# Mutating a minibinder against flagellar protein FliT

The target is flagellar protein FliT from Alteromonadaceae: MKKNELNHALTPEPLRSINQEIAELLEQEDDGQKYAQLLGLVESRDNIIQSHLNALDGEPRRHFAEQELEVNNRLMEMAQSLLKSAKQDVTQFVRSQAAIKKYK

The starting minibinder is: EEEEEEEIEEILEMLSEIMKEVKELMNSGDPDFYRFAKIQTKLIKNVLRILALGFGLSSPELEEFIEFVEEVEEEQ

Co-folded model of the target and the binder:
């Protein structure tokens, strides 16, 4: 089992692999390819999430959606590593998760 | 249902303000801000699509915002 903050009990296997690659990429120092690789992984991640939501229905769909909102917020925070330290204080960040959890 | 619409509207207003900052970063001329902003735009788009598809939300405001984010995403 991975210690990846982006994966959870409901994460489908193709998404698990992508989330692992994203987490590993974000921990690496930028070698000039980090952004391009991350952009492709995030796009693939989004497509898989949408396909999985379409395949679910009712409460399982809603439960997966709730978990993925948490993951998305975490990923937005982790992506701050794309900025050099001196720049991180000037950016502000999306936090939509808490407002949505009440729909259950 | 009125509670749900108010909460969605608040979320969309917050995301709208964040997207304004994201656009400013994209247009800053700084490649680090540009790359960060492009990633954040895609993650914001995913939030909006999870709201629409995962929670079954359908509103003109949500659809308009998704289109706006997609337009920002396509600007290069």
């Amino acid at each position: 089992m991975k210690k990846n903050e982006l994966n959870h009990a409901l994460t489908p296997e193709p998404l698990r692999s992508i989330n692992q690659e994203i987490a590993e990429l974000l921990e690496q120092e930028d070698d000039g390819q980090k952004y391009a690789q991350l952009l492709g992984l995030v796009e693939s991640r989004d497509n898989i999430i949408q396909s999985h939501l379409n395949a679910l229905d009712g409460e399982p769909r809603r439960h997966f959606a709730e978990q993925e909102l948490e993951v998305n917020n975490r990923l937005m925070e982790m992506a701050q590593s794309l900025l050099k330290s001196a720049k991180q204080d000037v950016t502000q960040f999306v936090r939509s998760q808490a407002a949505i959890k009440k729909y259950k | 249902e009125e509670e749900e619409e108010e909460e969605i509207e608040e979320i969309l207003e917050m995301l709208s303000e964040i997207m304004k900052e994201v656009k400013e970063l994209m247009n800053s001329g700084d490649p680090d801000f540009y790359r960060f902003a492009k990633i954040q735009t895609k993650l914001i788009k995913n939030v909006l699509r999870i709201l629409a598809l995962g929670f079954g939300l359908s509103s003109p405001e949500l659809e308009e915002f998704i289109e706006f984010v997609e337009e920002v995403e396509e600007e290069q």

All structures and mutation effects here come from computation, and none has been measured.

## Helix 2 and its neighbours on helix 1

With I11T/R49H, the complex is predicted to form about as readily as before. On binder helix 2, H49 keeps arginine's hydrogen bond to target Q50 and adds one to target D46, while position 11 on helix 1 only grazes FliT with either side chain. Some packing is lost elsewhere, and the starting design stays the baseline.

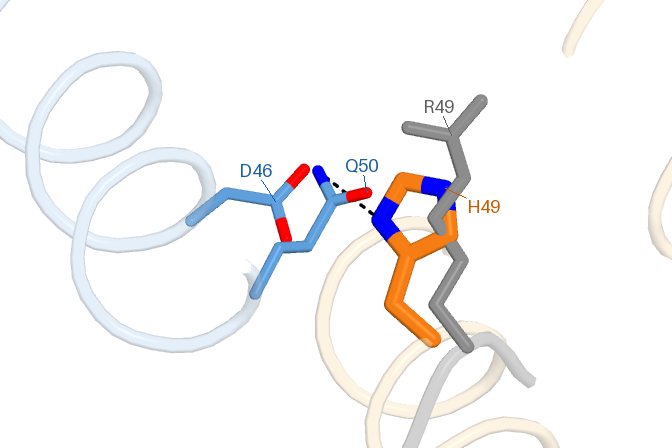
R49H beside target D46 and Q50, with the old side chain gray, the new one orange and target residues blue. The close-ups each come from a single predicted structure, whose polar contacts are dashed; the discussion ignores those that don't recur across predictions.

The I11T/V47A mutant's predicted engagement with FliT intensifies, making it the new baseline. V47 rests against target N72, whereas the smaller alanine only brushes target L69 and N72, and T11 has no stable contact. Less bulk may let the helices settle, since binder I18 now reaches target M76 and binder D32 meets target K87, but this mutant cannot separate the two mutations.

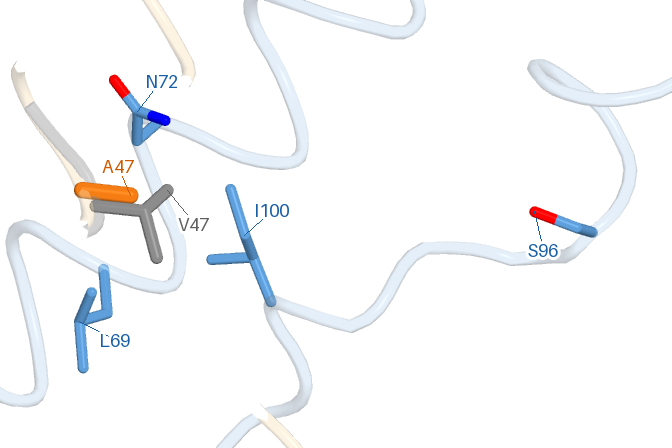
V47A among target L69, N72, S96 and I100.

Honestly, T11I/F33Y looks like a wash in the model. Tyrosine lies against target L83, K87 and V90 just as phenylalanine does, with no evident gain from its hydroxyl. Restoring I11 at no net cost hints that V47A matters more than I11T, although F33Y clouds the comparison. The baseline keeps T11 and F33.

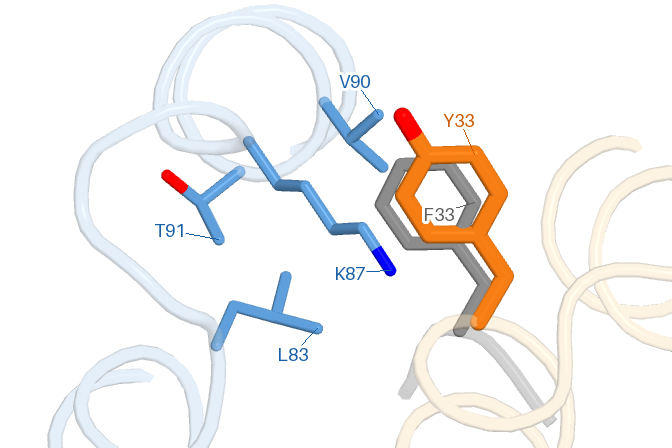
F33Y with target L83, K87, V90 and T91.

Upon Q40L, the complex is expected to form just as readily. Leucine cannot make glutamine's hydrogen bond to the backbone of target M76 and only skims that patch. Target K87 also trades its salt bridges with binder D30 and D32 for one with binder E21, so gains may offset losses. Q40 stays.

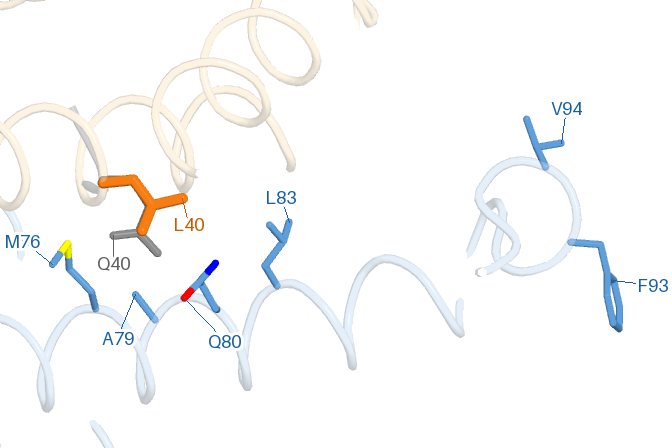
Q40L near target M76, A79, Q80 and L83.

With R49H alone, modelled engagement remains steady. Arginine's salt bridge to target D46 gives way to histidine hydrogen bonds with target D46 and Q50. That seems a fair exchange on this polar patch, and the baseline retains R49.

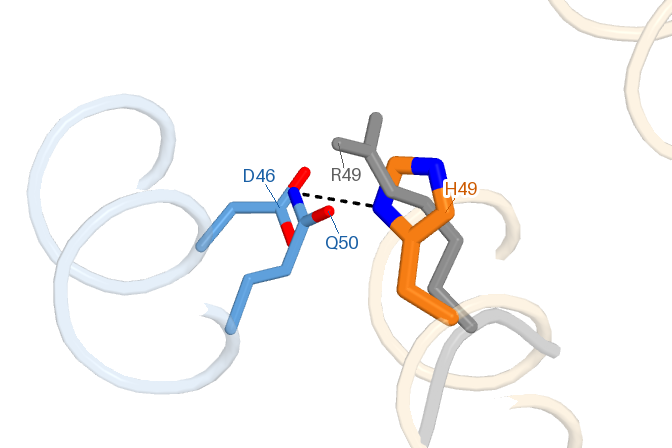
R49H facing target D46 and Q50.

The K42T mutant looks like a step backward in the prediction and is dropped. Lysine lays its long chain across target L39 and V42 and pairs its charge with target E43. Threonine touches V42 and E43 without a salt bridge, and the binder shifts, pulling its I18 off target M76. A beta-branched side chain may sit awkwardly at this helical position.

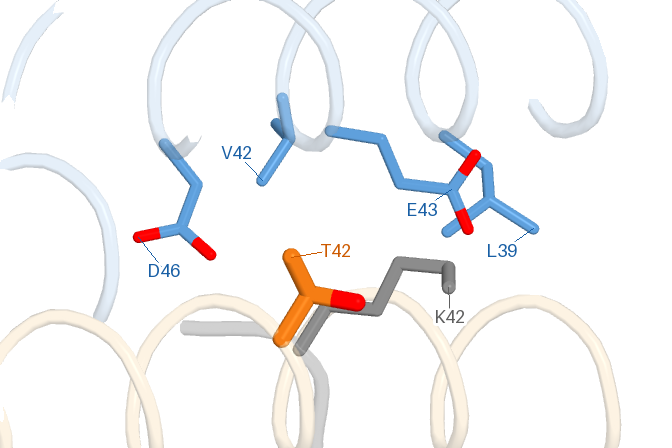
K42T alongside target L39, V42, E43 and D46.

Upon L25M, the complex is predicted to form no more or less readily, so L25 remains. Methionine reaches from helix 1 to target V94, where leucine has no lasting contact. Meanwhile binder Q40 loses its hydrogen bond to the target M76 backbone, perhaps cancelling the gain.

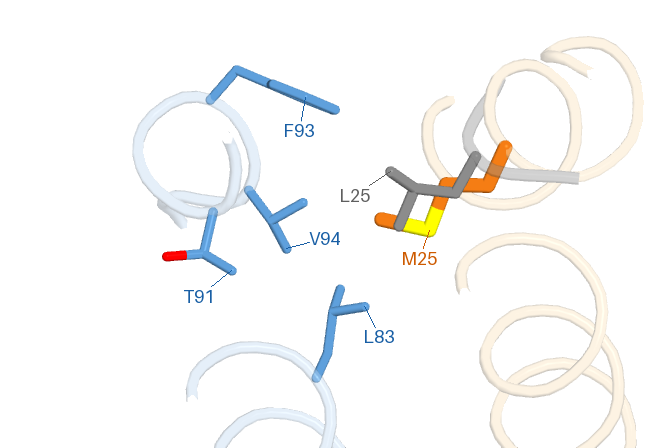
L25M near target L83, T91, F93 and V94.

The E7L/N46V mutant's computed engagement holds level, and neither mutation is kept. L7 gives a previously idle position contacts with target E66, L69 and E70, while V46 stays against target D46 and adds target N72. However, binder D30 and D32 lose their salt bridges to target K87, so contact seems to be redistributed along the interface.

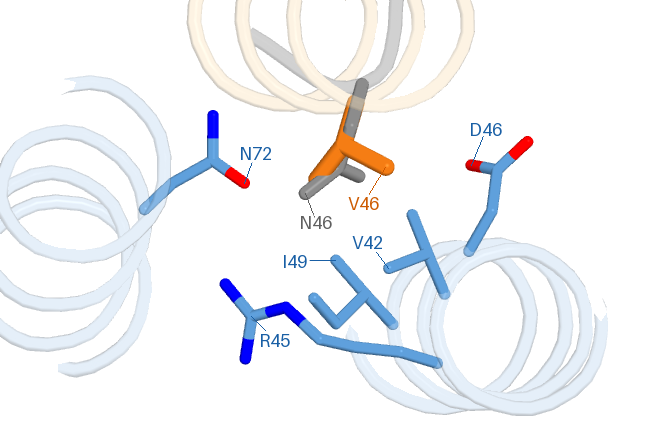
N46V surrounded by target V42, R45, D46, I49 and N72.

## The hydrophobic face and its edges

Frankly, the model makes F36S/K38F look like a setback, and the baseline stands. The F36 ring covers target A79, Q80 and L83, but serine reaches only L83. Position 38 touches target L39 either way. The binder shifts and loses its salt bridges to target K87. Removing the ring from a largely nonpolar patch is the likelier cause, though neither mutation is tested alone.

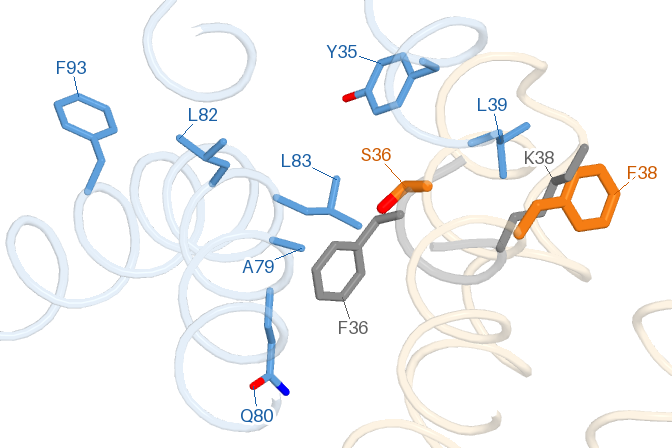
F36S/K38F with target Y35, L39, A79, Q80, L83 and F93.

With L43Q/L51Y, the complex is expected to form less readily, so both leucines stay. Q43 keeps the same contacts, but puts a polar amide among target V42, L75 and M76, where shedding water is probably costly. Y51 only grazes target L69, against which leucine sits firmly. Either mutation could be responsible.

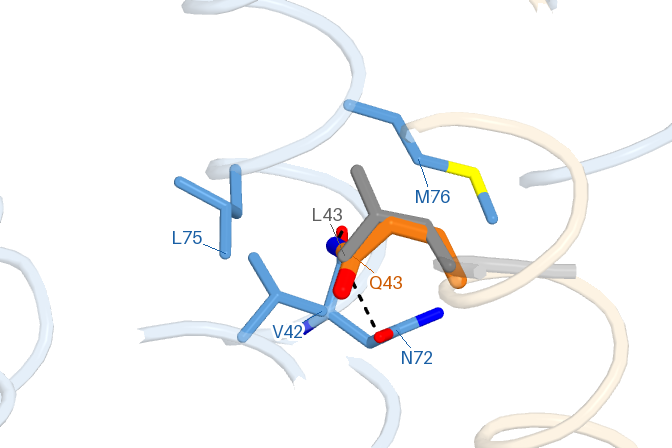
L43Q among target V42, N72, L75 and M76.

The E7Q mutant's predicted engagement is essentially unchanged. Glutamate has no consistent partner and glutamine merely brushes target Y103, so this helix 1 charge seems to matter little. E7 is retained.

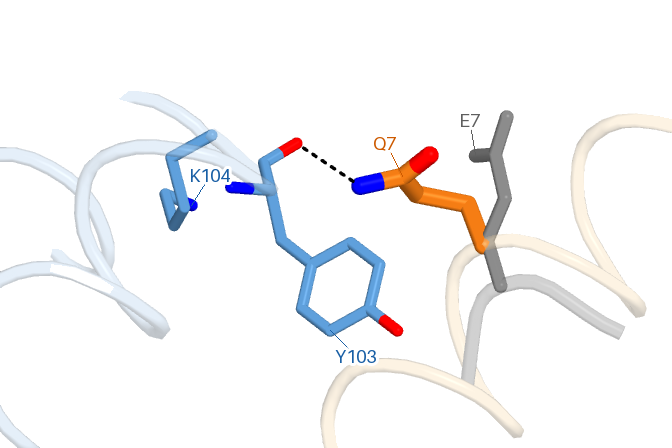
E7Q near target Y103 and K104.

Honestly, E10Q looks like a draw in the calculation and is not carried forward. Neither side chain holds a contact with FliT in this comparison, which probably explains why removing the charge does so little.

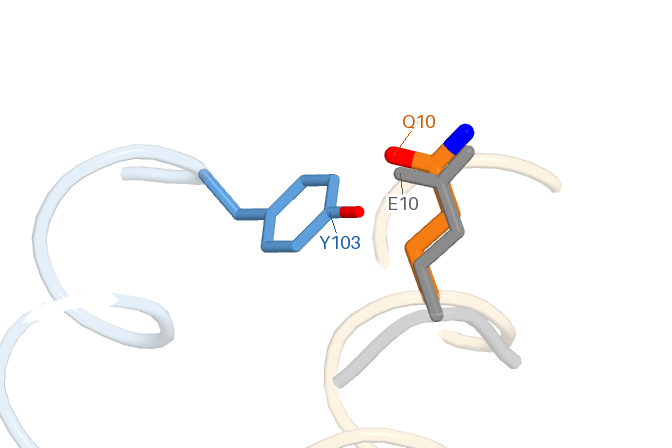
E10Q shown with target Y103.

Upon L51E/L53Q, the complex is predicted to form less readily, and the pair is discarded. E51 still meets target L69, but now sets a charge against a greasy side chain. Binder Q53 stays on target L53 and hydrogen-bonds to target N54, while giving up leucine's packing against target Q50. The new bond apparently does not repay the lost hydrophobic contact, though the blame cannot be divided.

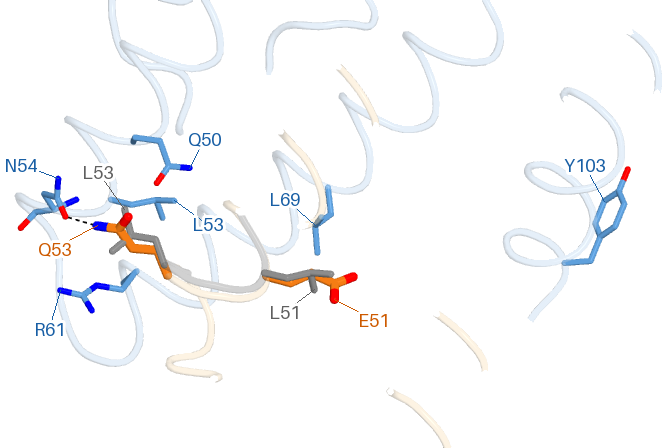
L51E/L53Q with target Q50, L53, N54 and L69.

## Along helix 2 and at the start of helix 1

The R35W/N46K mutant's modelled engagement stays about the same, leaving the baseline in place. Tryptophan extends arginine's contact with target Y35 to A36 and L39, and K46 adds a salt bridge to target D46 and a hydrogen bond to its backbone. Losses elsewhere, including the hydrogen bond from binder Q40 to target M76, may balance these attractive additions.

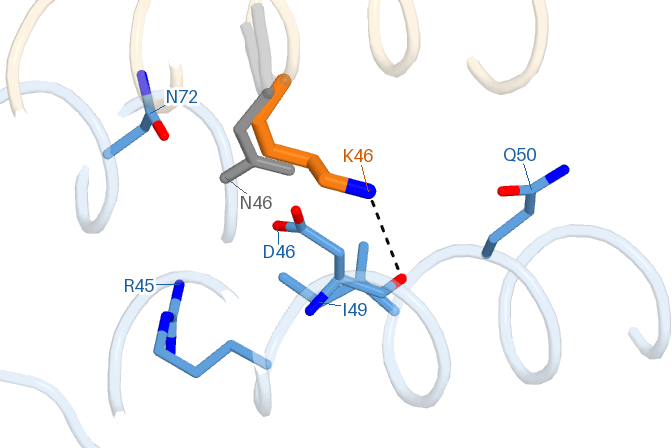
N46K beside target R45, D46, I49, Q50 and N72.

The K42A mutant looks like a wash in the prediction, so K42 stays. Alanine gives up the salt bridge to target E43 and hardly reaches target L39 and V42, yet costs nothing overall. This suggests that K42T suffers from threonine's own shape or the accompanying shift, rather than from the missing lysine.

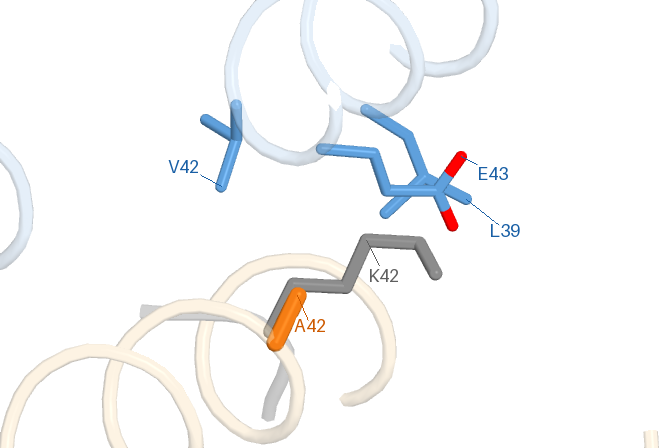
K42A opposite target L39, V42 and E43.

Upon A47Q, the complex is expected to form less readily, and alanine is kept. Glutamine presses against target L69 and N72, which alanine only skims, and hydrogen-bonds to target N72 and N73. But the binder moves, separating its I18 from target M76 and its D30 and D32 from target K87. The longer side chain probably acts as a wedge, gaining local bonds at the expense of the wider fit.

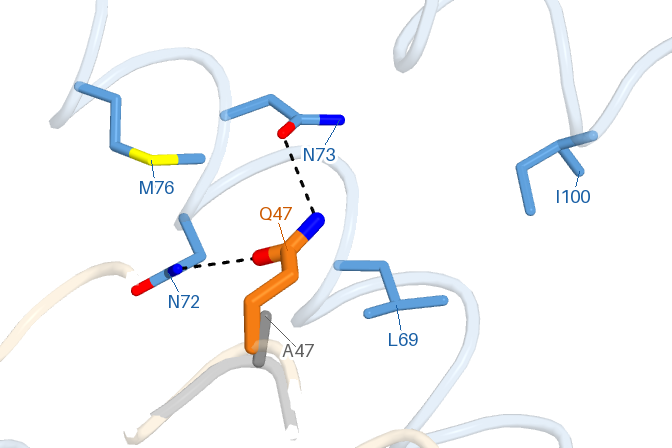
A47Q among target L69, N72, N73, M76 and I100.

The E4T mutant's computed engagement strengthens, and it becomes the baseline. Near the start of helix 1, E4 forms a salt bridge with target R62, whereas threonine has no regular partner, so local contacts do not explain the gain. The effect may be indirect: binder M14 now lies against target I100, and binder N46 hydrogen-bonds to the backbone of target V42.

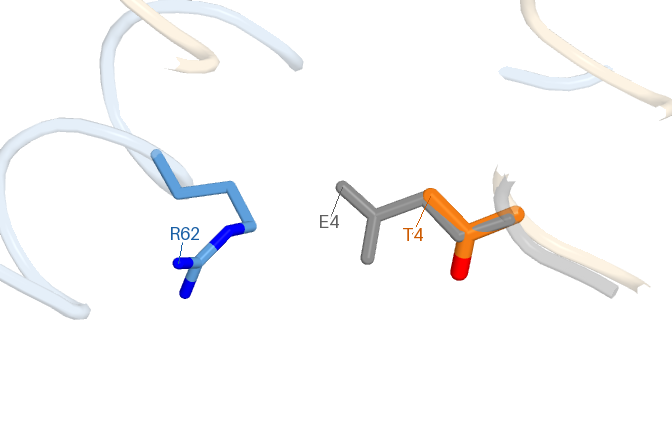
E4T shown with target R62.

Honestly, N46T/R49H looks like a large step backward in the model and is rejected. T46 loses asparagine's hold on target V42 and D46. In a shifted pose, H49 lands on target L39, away from arginine's partners D46 and Q50, and helix 1 loses contacts with target F93 and I100. R49H alone is neutral on the earlier baseline, which casts suspicion on threonine or the combination. Branching alone is an unlikely explanation, since valine at 46 is tolerated alongside E7L.

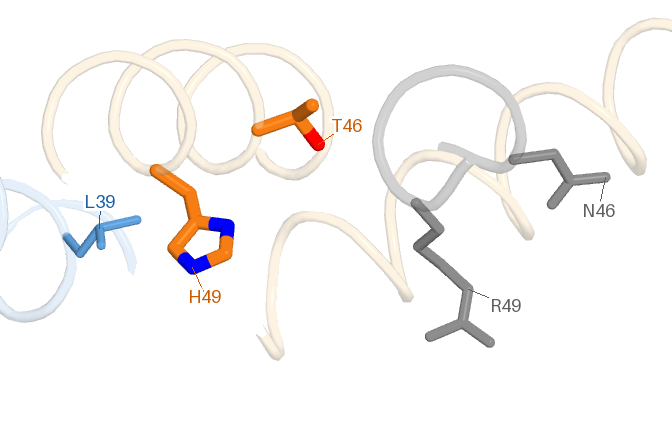
N46T/R49H near target L39, with the old binder laid onto the new pose.

## The interface as a whole

The best design carries E4T/I11T/V47A and has a confidently modelled interface, with predicted binding far better than the start. Its sequence is: EEETEEEIEETLEMLSEIMKEVKELMNSGDPDFYRFAKIQTKLIKNALRILALGFGLSSPELEEFIEFVEEVEEEQ

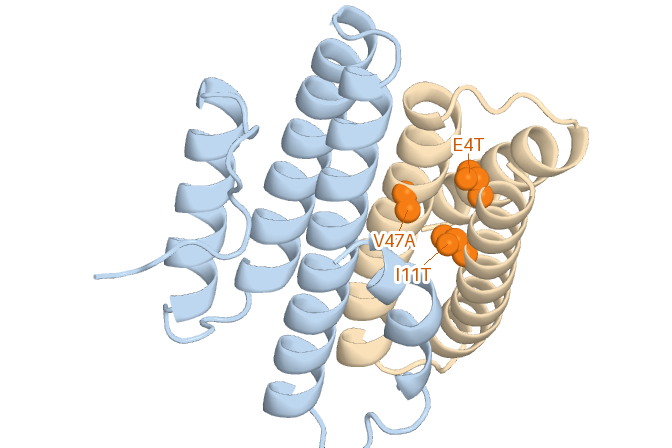
The whole final complex, with FliT pale blue, the binder pale orange and the side chains changed by E4T/I11T/V47A as orange spheres.

The predictions favor a hydrophobic stripe along binder helix 2. Aromatic rings at 33 and 36 cover the area around target L83, I39 meets target L38 and L39, and L43 sits among target V42, L75 and M76. Farther along, binder I50, L51 and F55 gather around target L69, while binder L53 meets target L53. Position 47 appears to do best small, and binder M14, I18 and L25 add nonpolar support from helix 1.

Around that stripe, the favored design pairs acidic D30 and D32 with target K87, and places polar N46 and R49 by target D46. Threonine is preferred over glutamate at binder position 4, while positions 7, 10, 25 and 40 tolerate the replacements tried.

The predictions argue against a long side chain at binder position 47, threonine at 42, the N46T/R49H pair and, judging from double mutants, polar replacements at 36, 43, 51 and 53. Above all, they favor keeping both helices seated on FliT over adding a local hydrogen bond or salt bridge.